Designing a minibinder against a fungal methyltransferase

The target, a methyltransferase from Hypocreomycetidae: MIDIIYPLLSDDDTLTKDSALSKWSELLHDIFTKNGRPMDSALKYKDQLEEAGFVDVNIVKRKWPLNRWPKDPKHKQIGTWAQQNTLDALAALSLAVFTRPDGQGGLGWSKEEVEVFLTDVRKDIKNVNIHSYWPIWSVYATKPQ

The starting binder, 63 residues long: MEIYKEGGYYYLDFEVEIEGKTFDYTFVAPADDDDFDDLDEDVLHELVDFATFLVRFIYYINN

Folding the sequences together gives this model.
Amino acid sequence: MIDIIYPLLSDDDTLTKDSALSKWSELLHDIFTKNGRPMDSALKYKDQLEEAGFVDVNIVKRKWPLNRWPKDPKHKQIGTWAQQNTLDALAALSLAVFTRPDGQGGLGWSKEEVEVFLTDVRKDIKNVNIHSYWPIWSVYATKPQ
Amino acid sequence: MEIYKEGGYYYLDFEVEIEGKTFDYTFVAPADDDDFDDLDEDVLHELVDFATFLVRFIYYINN
Repeated sequence: MIDIIYPLLSDDDTLTKDSALSKWSELLHDIFTKNGRPMDSALKYKDQLEEAGFVDVNIVKRKWPLNRWPKDPKHKQIGTWAQQNTLDALAALSLAVFTRPDGQGGLGWSKEEVEVFLTDVRKDIKNVNIHSYWPIWSVYATKPQ
Repeated sequence: MEIYKEGGYYYLDFEVEIEGKTFDYTFVAPADDDDFDDLDEDVLHELVDFATFLVRFIYYINN
């Protein structure tokens, strides 16, 4: 199974394009794409697996809420874990990626610039009025018999 | 994989395979809501998938 993650979305425009949270997820996606680790190539993986002789290649599309905004109990539970663990990892992820020099797979930001930006990102993560989720494409395949 | 409650927190113990090596990881969430007493097995698998993704993401950033 291969999981491919896309930038954060919302289905009801509560995650606006100018929000810190939206900018954060887009910056991560752009950096990984530039470093040869694209986050949006699930269909490409499906084609590669089929060319290699794998069978029953399927893509399952999932939504992982980033906080407790969903009404559905299952997705609300996922959002609780996603919020806590994203908040816990946020600084380490962002500092490791955003402070790398421009031209070395980063943005060249100072630590202070990252920390100021993350203050707004954390507020958006905790705001249950922002109905954000990670779009996840899981690629399943069976080895040739 | 194991989920349990201790000291006001839920814990999810799981294994992640990275580059042929197996690592043990624990994810944590506050237990201020008893919604988790009857976790659906599908939810549990989704949590493991999310946790596995996050761990792999952090590993590749640092290597």

The site is mostly helical. The binder's strands and helix gather around target Trp81 and Asn85, and its helix runs past target Trp64 to a hydrophobic patch formed by target Phe32, Leu93 and Val97. Target Arg37, Arg62, Arg68 and Lys74 supply positive charge nearby.

All structures and binding changes here are computed predictions, not observations. Each variant makes substitutions in the running best binder, initially the starting design, and is compared with it.

1. Q: Binder Phe53 rests against target Ile5. Does tyrosine in its place favour or disfavour binding? A: It is predicted to do neither, and Phe53 stays. The tyrosine lies against target Asp3 instead, and its extra hydroxyl seems to bring no net benefit.

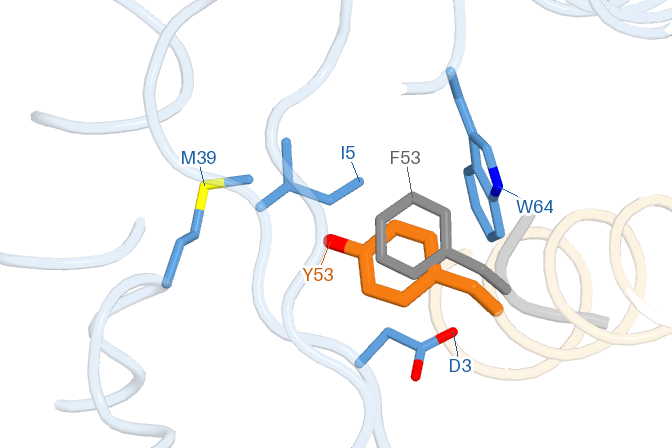
Tyrosine (orange) in place of Phe53 (gray), with target Asp3, Ile5, Met39 and Trp64 in blue. These views use one predicted model apiece and draw its polar contacts as dashes; some don't hold up in repeat predictions, and the text doesn't count them.

2. Q: This variant has methionine in place of Phe36, serine in place of Asp42 and aspartate in place of Leu47. Phe36 contacts target Gln77, Asp42 grazes target Lys74, and Leu47 sits on target Ile78 and Trp81. Gain, loss or neutral? A: A predicted loss, so nothing is kept. No reliable bound arrangement emerges. Burying a charge at position 47 is a plausible cause, though it is not tested alone.

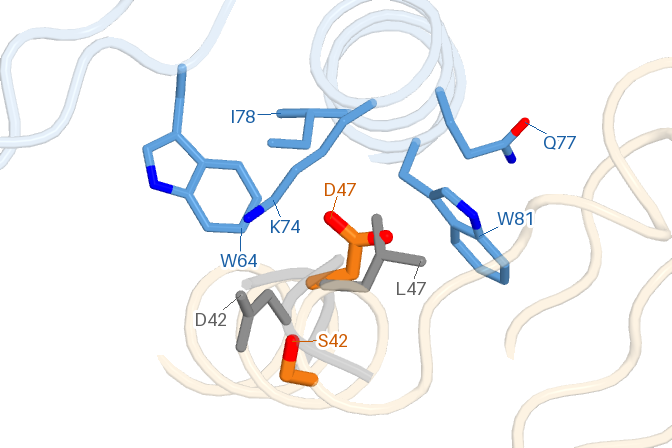
Aspartate in place of Leu47 and serine in place of Asp42, with target Lys74, Ile78 and Trp81.

3. Q: Phe27, in the binder's third strand, lies against target Trp81 and Asn85. How does methionine in its place compare with the running best? A: It is predicted to outperform it, and is carried forward. Met27 keeps both partners, while binder Tyr60 gains contact with target Phe32. A flexible hydrophobic chain may fit here more easily than a rigid ring.

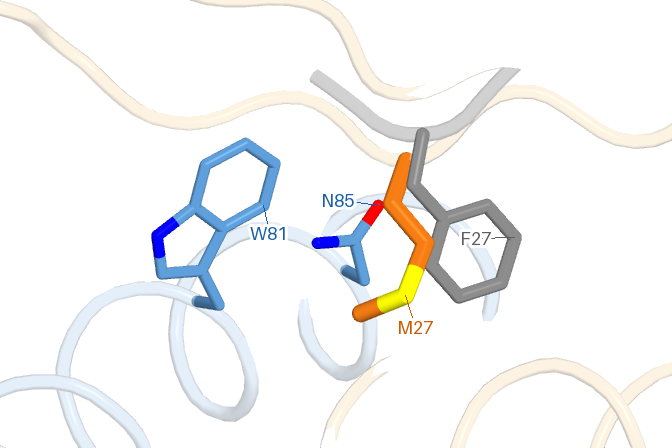
Methionine in place of Phe27, with target Trp81 and Asn85.

4. Q: Take serine in place of Val28, lysine in place of Glu46 and isoleucine in place of Phe57. Val28's backbone hydrogen-bonds to target Asn85, Glu46 bonds with target Arg62 and Trp64, and Phe57 contacts target Leu28, Phe32 and Leu93. Is binding compromised? A: No, predicted binding is intact, but the running best stands. Ser28 adds a hydrogen bond to target Asp88, Lys46 gives up the salt bridge to target Arg62, and Ile57 trades target Leu28 for Met39. Gains and losses may cancel.

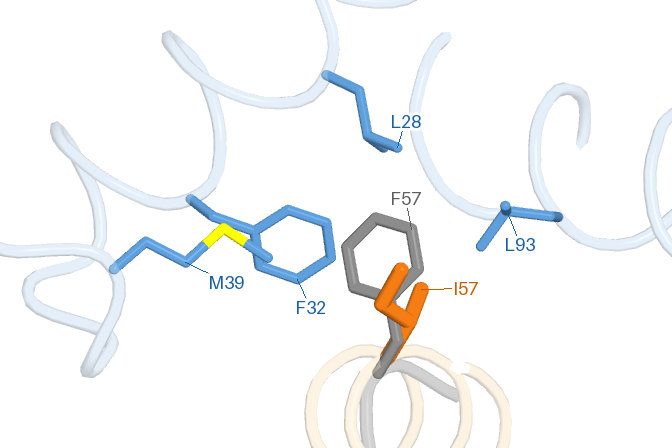
Isoleucine in place of Phe57, with target Leu28, Phe32, Met39 and Leu93.

5. Q: Asp33, in a binder loop, just brushes target Arg68. If only improvements are worth making, does leucine in its place qualify? A: It doesn't; computed binding is flat, and Asp33 stays. Leucine reaches target Arg68 and Thr80, but these contacts apparently add little.

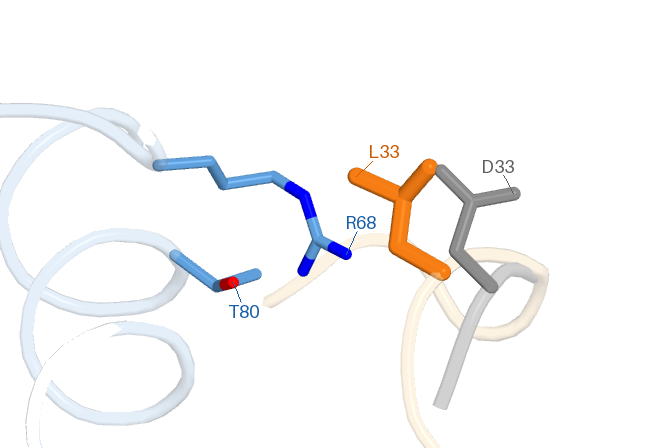
Leucine in place of Asp33, with target Arg68 and Thr80.

6. Q: Consider glycine in place of Tyr25, methionine in place of Leu39 and isoleucine in place of Leu47. Tyr25 grazes target Asn85, Leu39 skims target Gln77 and Trp81, and Leu47 rests on that tryptophan. Before this is ordered, does it hurt binding? A: Yes, predicted binding suffers, and the variant is dropped. Met39 and Ile47 both contact target Trp81, while Gly25 has no lasting partner. Glycine may loosen the strand, though the three effects cannot be separated.

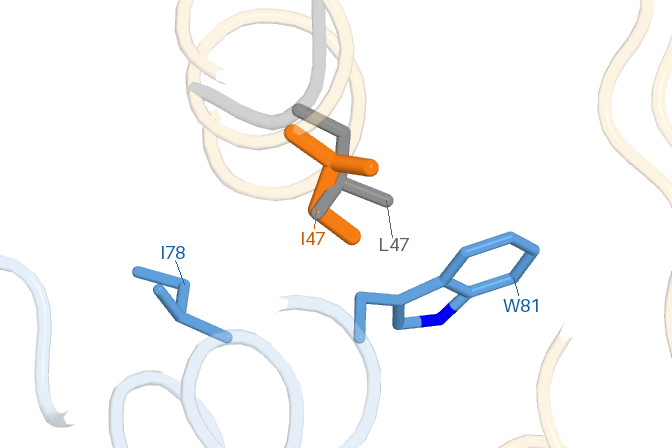
Isoleucine in place of Leu47, with target Ile78 and Trp81.

7. Q: Binder Leu12 contacts target Trp81, and binder Asp33 lightly touches target Arg68. Do phenylalanine in place of Leu12 and glutamate in place of Asp33 favour or disfavour binding? A: Neither, by prediction, so both are left behind. Phe12 keeps the same partner and the longer Glu33 forms a salt bridge with target Arg68. Binder Tyr60 loses target Phe32, perhaps offsetting that.

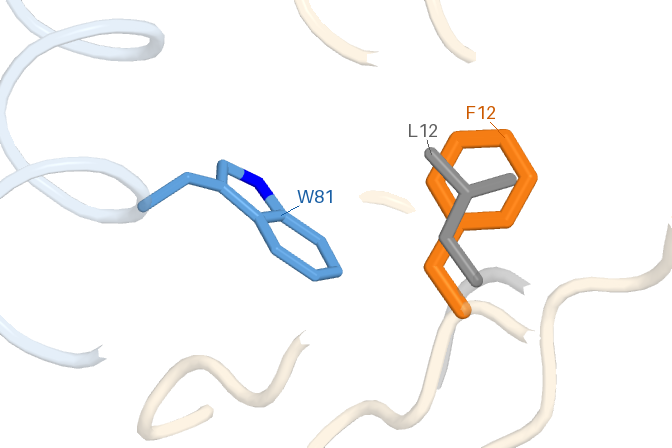
Phenylalanine in place of Leu12, with target Trp81.

8. Q: This variant puts arginine in place of Tyr11, aspartate in place of Glu46 and methionine in place of Phe50. Tyr11 grazes target Trp81, Glu46 bonds with target Arg62 and Trp64, and Phe50 lies on target Trp64 and Ala82. Gain, loss or neutral? A: A predicted gain, and all three are kept. Arg11 remains marginal, Asp46 retains the salt bridge to target Arg62 but not the hydrogen bond to Trp64, and Met50 keeps both partners. Binder Tyr9 gains target Gln84. Slimmer side chains may seat the helix better, but the contacts single out no cause.

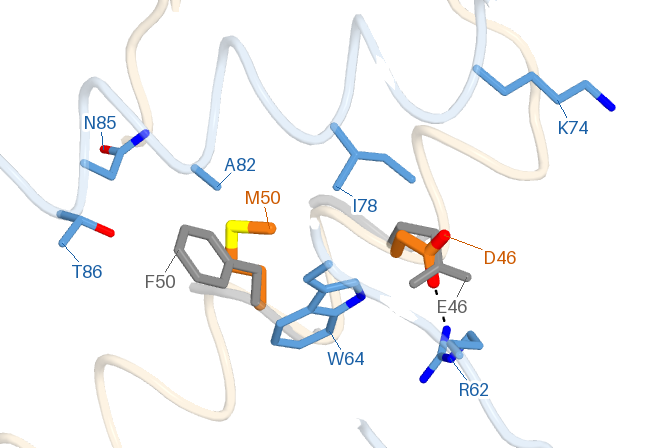
Aspartate in place of Glu46 and methionine in place of Phe50, with target Arg62, Trp64, Ile78 and Ala82.

9. Q: Take proline in place of Tyr25, asparagine in place of Met27 and leucine in place of Asp33. Tyr25 brushes target Asn85, Met27 covers target Trp81 and Asn85, and Asp33 now pairs with target Arg68. How does this compare with the running best? A: Its predicted affinity falls short, and it is set aside. Pro25 has no stable contact, Asn27 loses target Trp81, and Leu33 exchanges the salt bridge for contact with target Thr80. Lost hydrophobic cover and a proline within a strand could both cost binding.

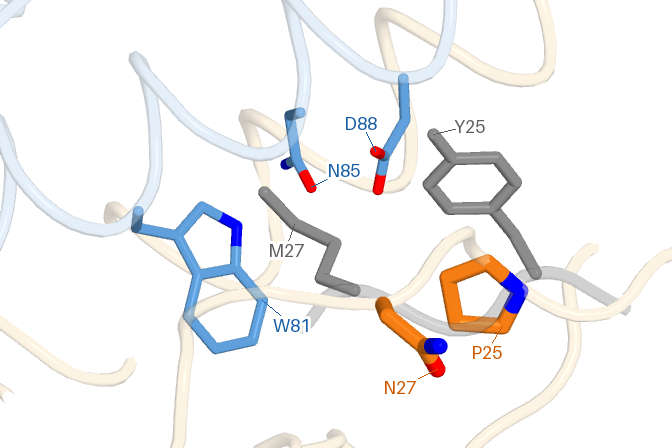
Asparagine in place of Met27 and proline in place of Tyr25, with target Trp81, Asn85 and Asp88.

10. Q: Binder Arg11 hardly reaches target Trp81, while binder Asp49 contacts target Ile2 and Trp64 and forms a salt bridge with target Arg62. Do tryptophan in place of Arg11 and valine in place of Asp49 compromise binding? A: Yes, predicted binding is severely compromised, and neither is kept. Trp11 finds no lasting partner. Val49 preserves the packing but cannot pair with a charge, a likely contributor to the drop.

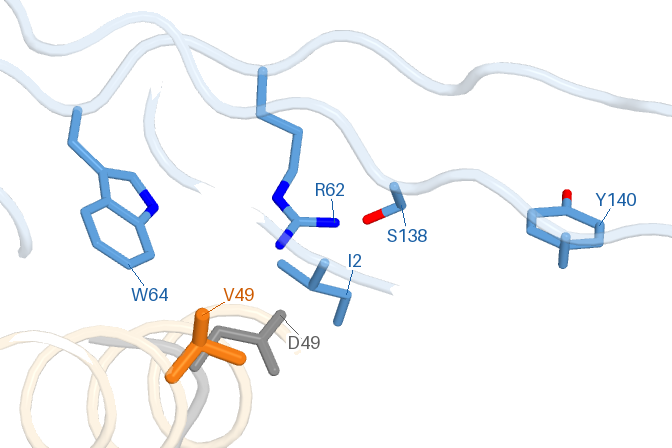
Valine in place of Asp49, with target Ile2, Arg62 and Trp64.

11. Q: Binder Phe36 lies across target Gln77, Thr80 and Trp81, and binder Asp42 pairs with target Lys74. Do tryptophan in place of Phe36 and leucine in place of Asp42 qualify as an improvement? A: They don't; modelled binding goes down, and both are discarded. Trp36 retains only target Trp81, and Leu42 touches target Lys74 without a salt bridge. The bulkier ring, the lost charge or both may be responsible.

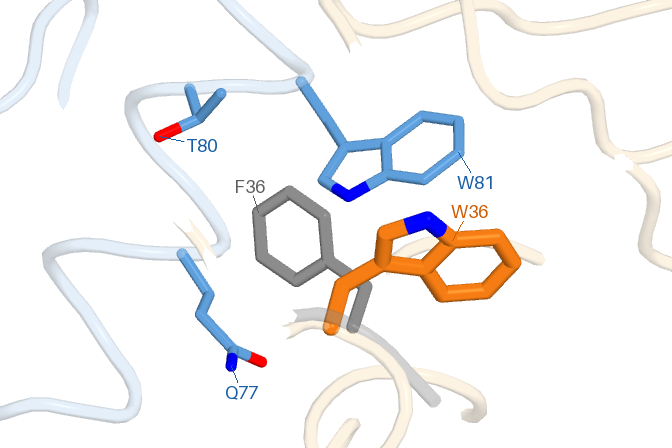
Tryptophan in place of Phe36, with target Gln77, Thr80 and Trp81.

12. Q: Leu54, on the binder's helix, only grazes target Asn85. Before phenylalanine in its place goes on an order sheet, does it hurt binding? A: No, it is predicted to help, and joins the running best. Phe54 contacts target Asn85, Thr86 and Ala89, so the larger ring probably fills space that leucine leaves open.

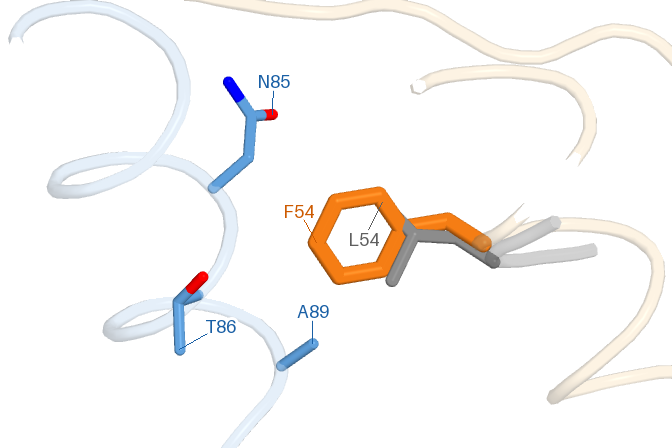
Phenylalanine in place of Leu54, with target Asn85, Thr86 and Ala89.

13. Q: Binder Leu39 skims target Gln77 and Trp81; binder Tyr60 contacts target Phe32 and Arg37 and hydrogen-bonds to target Asn35. Do proline in place of Leu39 and arginine in place of Tyr60 favour or disfavour binding? A: They are predicted to disfavour it, and are dropped. Pro39 only brushes target Gln77. Arg60 loses the hydrogen bond and sits near target Arg37, suggesting charge repulsion, although proline may also strain the loop.

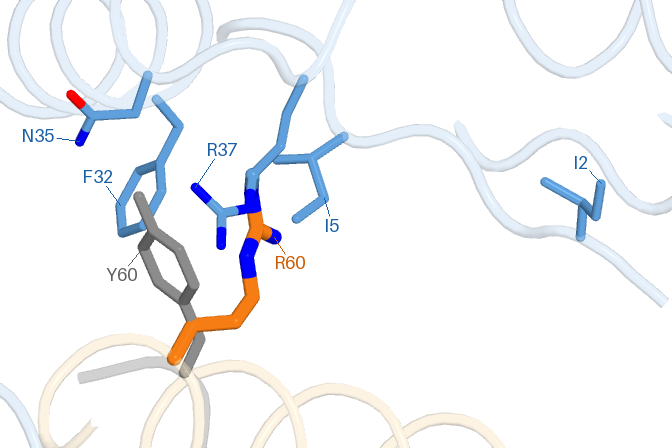
Arginine in place of Tyr60, with target Phe32, Asn35 and Arg37.

14. Q: This variant has asparagine in place of Asp49, alanine in place of Met50 and glutamine in place of Arg56. Asp49 pairs with target Arg62, Met50 rests on target Trp64 and Ala82, and Arg56 pairs with target Asp3. Gain, loss or neutral? A: A large predicted loss, so the running best stands. Both salt bridges disappear, Ala50 no longer reaches target Ala82, and the binder shifts. Removing charge pairs and bulk together probably unseats the helix.

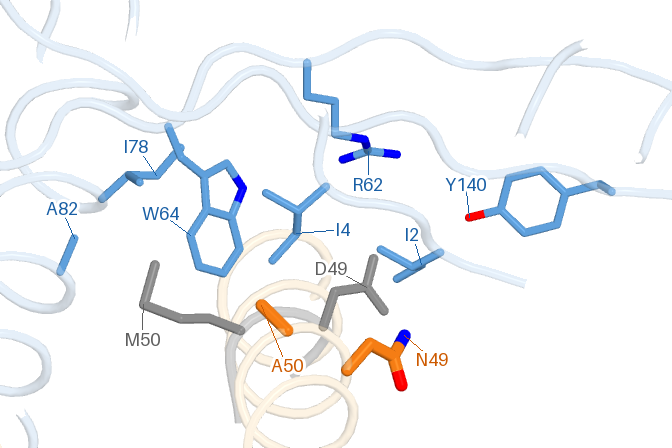
Asparagine in place of Asp49 and alanine in place of Met50, with target Ile2, Arg62, Trp64 and Ala82.

15. Q: Val43, early in the binder's helix, sits against target Lys74 and Gln77. How does lysine in its place compare with the running best? A: It falls far short in predicted affinity, and Val43 stays. Lys43 merely grazes target Gln77. A long, positive side chain probably suits this spot poorly, giving up compact packing beside a target lysine.

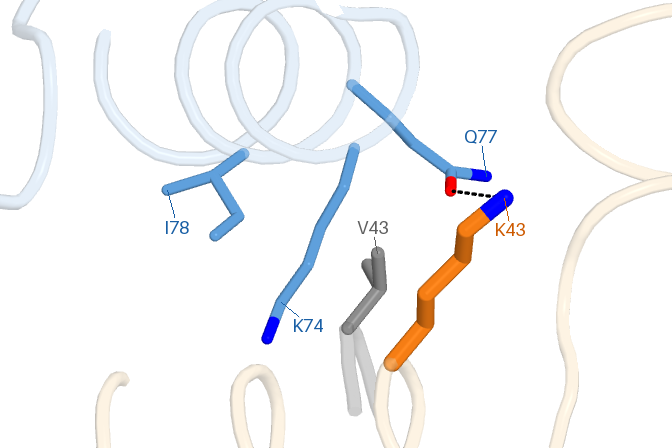
Lysine in place of Val43, with target Lys74, Gln77 and Ile78.

16. Q: Binder Ile58 brushes target Leu93; binder Ile61 contacts target Leu93, Ala96 and Val97, with a backbone hydrogen bond to target Arg100. Does leucine in place of both compromise binding? A: Yes, by prediction, and neither is kept. Leu58 has no lasting contact, while Leu61 keeps the backbone bond and lies on target Phe32 and Val97. The altered branching may fit less well, but at which position is unclear.

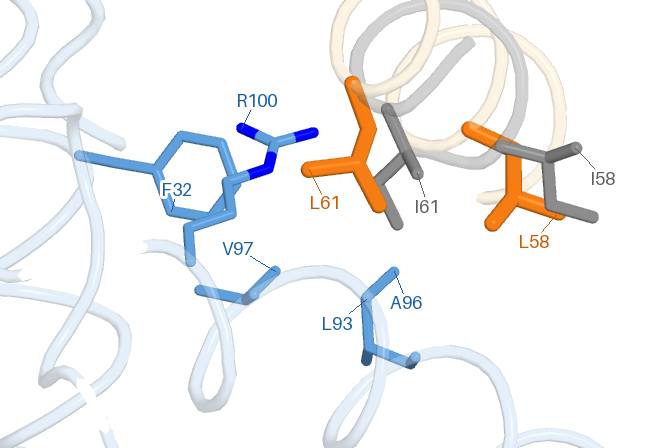
Leucine in place of Ile58 and Ile61, with target Phe32, Leu93, Val97 and Arg100.

17. Q: Take lysine in place of Val28, leucine in place of Asp33 and asparagine in place of Asp35. Val28 touches target Gln84 and bonds through its backbone to target Asn85; neither aspartate now has a stable partner. Does this qualify as an improvement? A: It qualifies; predicted binding goes up, and all three are kept. Lys28 trades the backbone bond for a salt bridge with target Asp88, Leu33 meets target Arg68, and Asn35 stays free. The salt bridge is a plausible contributor, though no variant isolates it.

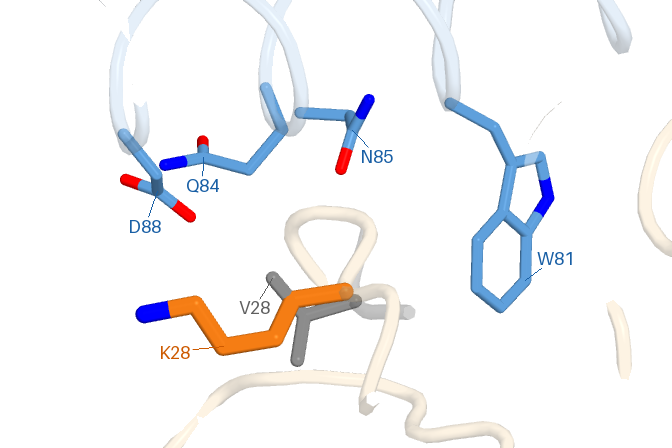
Lysine in place of Val28, with target Gln84, Asn85 and Asp88.

18. Q: Ala29, in the binder's third strand, sits on target Trp81. Before leucine in its place is ordered, does it hurt binding? A: Yes, computed binding suffers, and Ala29 stays. Leu29 adds target Thr80 and Gln84, but binder Lys28 loses its salt bridge, and binder Tyr9 and Leu33 lose contacts too. The extra bulk probably pushes its neighbours away.

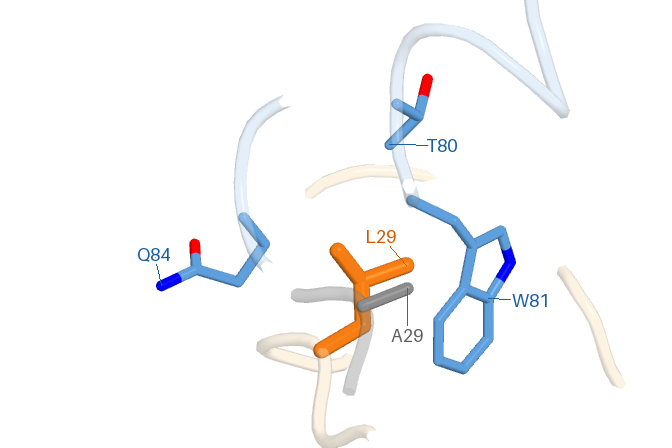
Leucine in place of Ala29, with target Thr80, Trp81 and Gln84.

19. Q: Binder Phe53 contacts target Ile5 and Met39, and binder Ile61 contacts target Leu93, Val97 and Arg100. Do valine in place of Phe53 and alanine in place of Ile61 favour or disfavour binding? A: They are predicted to favour it, and both are kept. Val53 settles on target Ile2, Ile4 and Trp64; Ala61 meets target Phe32 and keeps the backbone bond to target Arg100. Binder Glu19 gains a salt bridge with target Arg37. Together, the smaller side chains may let the helix settle more snugly.

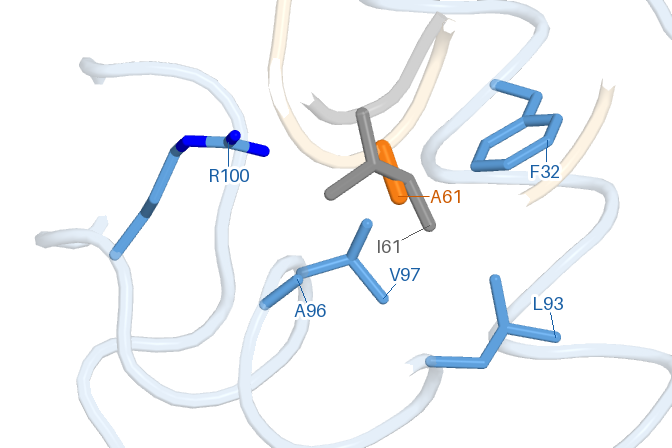
Alanine in place of Ile61, with target Phe32, Leu93, Val97 and Arg100.

Variant 19 is the overall best, with a confidently modelled interface and far better predicted binding than the start. It carries Arg11, Met27, Lys28, Leu33, Asn35, Asp46, Met50, Val53, Phe54 and Ala61.

Its sequence: MEIYKEGGYYRLDFEVEIEGKTFDYTMKAPADLDNFDDLDEDVLHDLVDMATVFVRFIYYANN

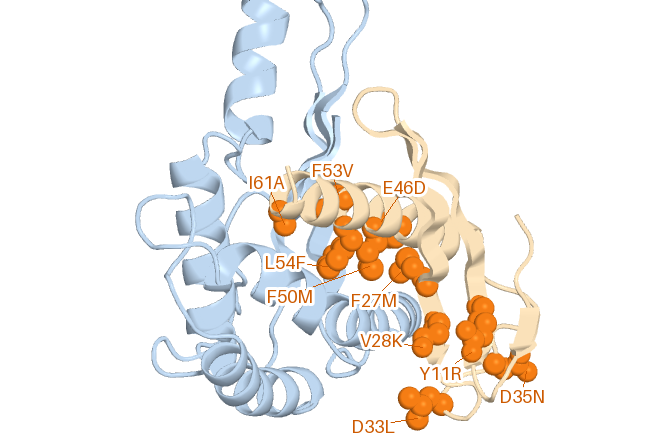
The final complex, with the target pale blue, the binder pale orange and side chains that differ from the start as orange spheres.

The predictions favour a binder that surrounds target Trp81 with hydrophobic side chains, including those at positions 27, 29, 36 and 47. Single substitutions give the clearest guidance: methionine over phenylalanine at 27, small alanine over leucine at 29, compact valine over lysine at 43, and phenylalanine over leucine at 54. Further along the helix, Met50 and Val53 against target Trp64, and Ala61 against target Phe32, are favoured within combinations.

They also favour complementary charges: binder Asp49 and Asp46 at target Arg62, binder Asp42 at target Lys74, binder Lys28 at target Asp88, and binder Arg56 at target Asp3. This evidence comes from combined substitutions and is strongest for Asp49, since both variants lacking it fare far worse, whereas position 46 tolerates lysine in one combination.

The predictions suggest avoiding positive side chains beside target Lys74 or Arg37, polar ones at binder positions 27 and 47, and glycine or proline in place of binder Tyr25. Extra contact is not enough in itself: added bulk appears to pay only where there is room for it.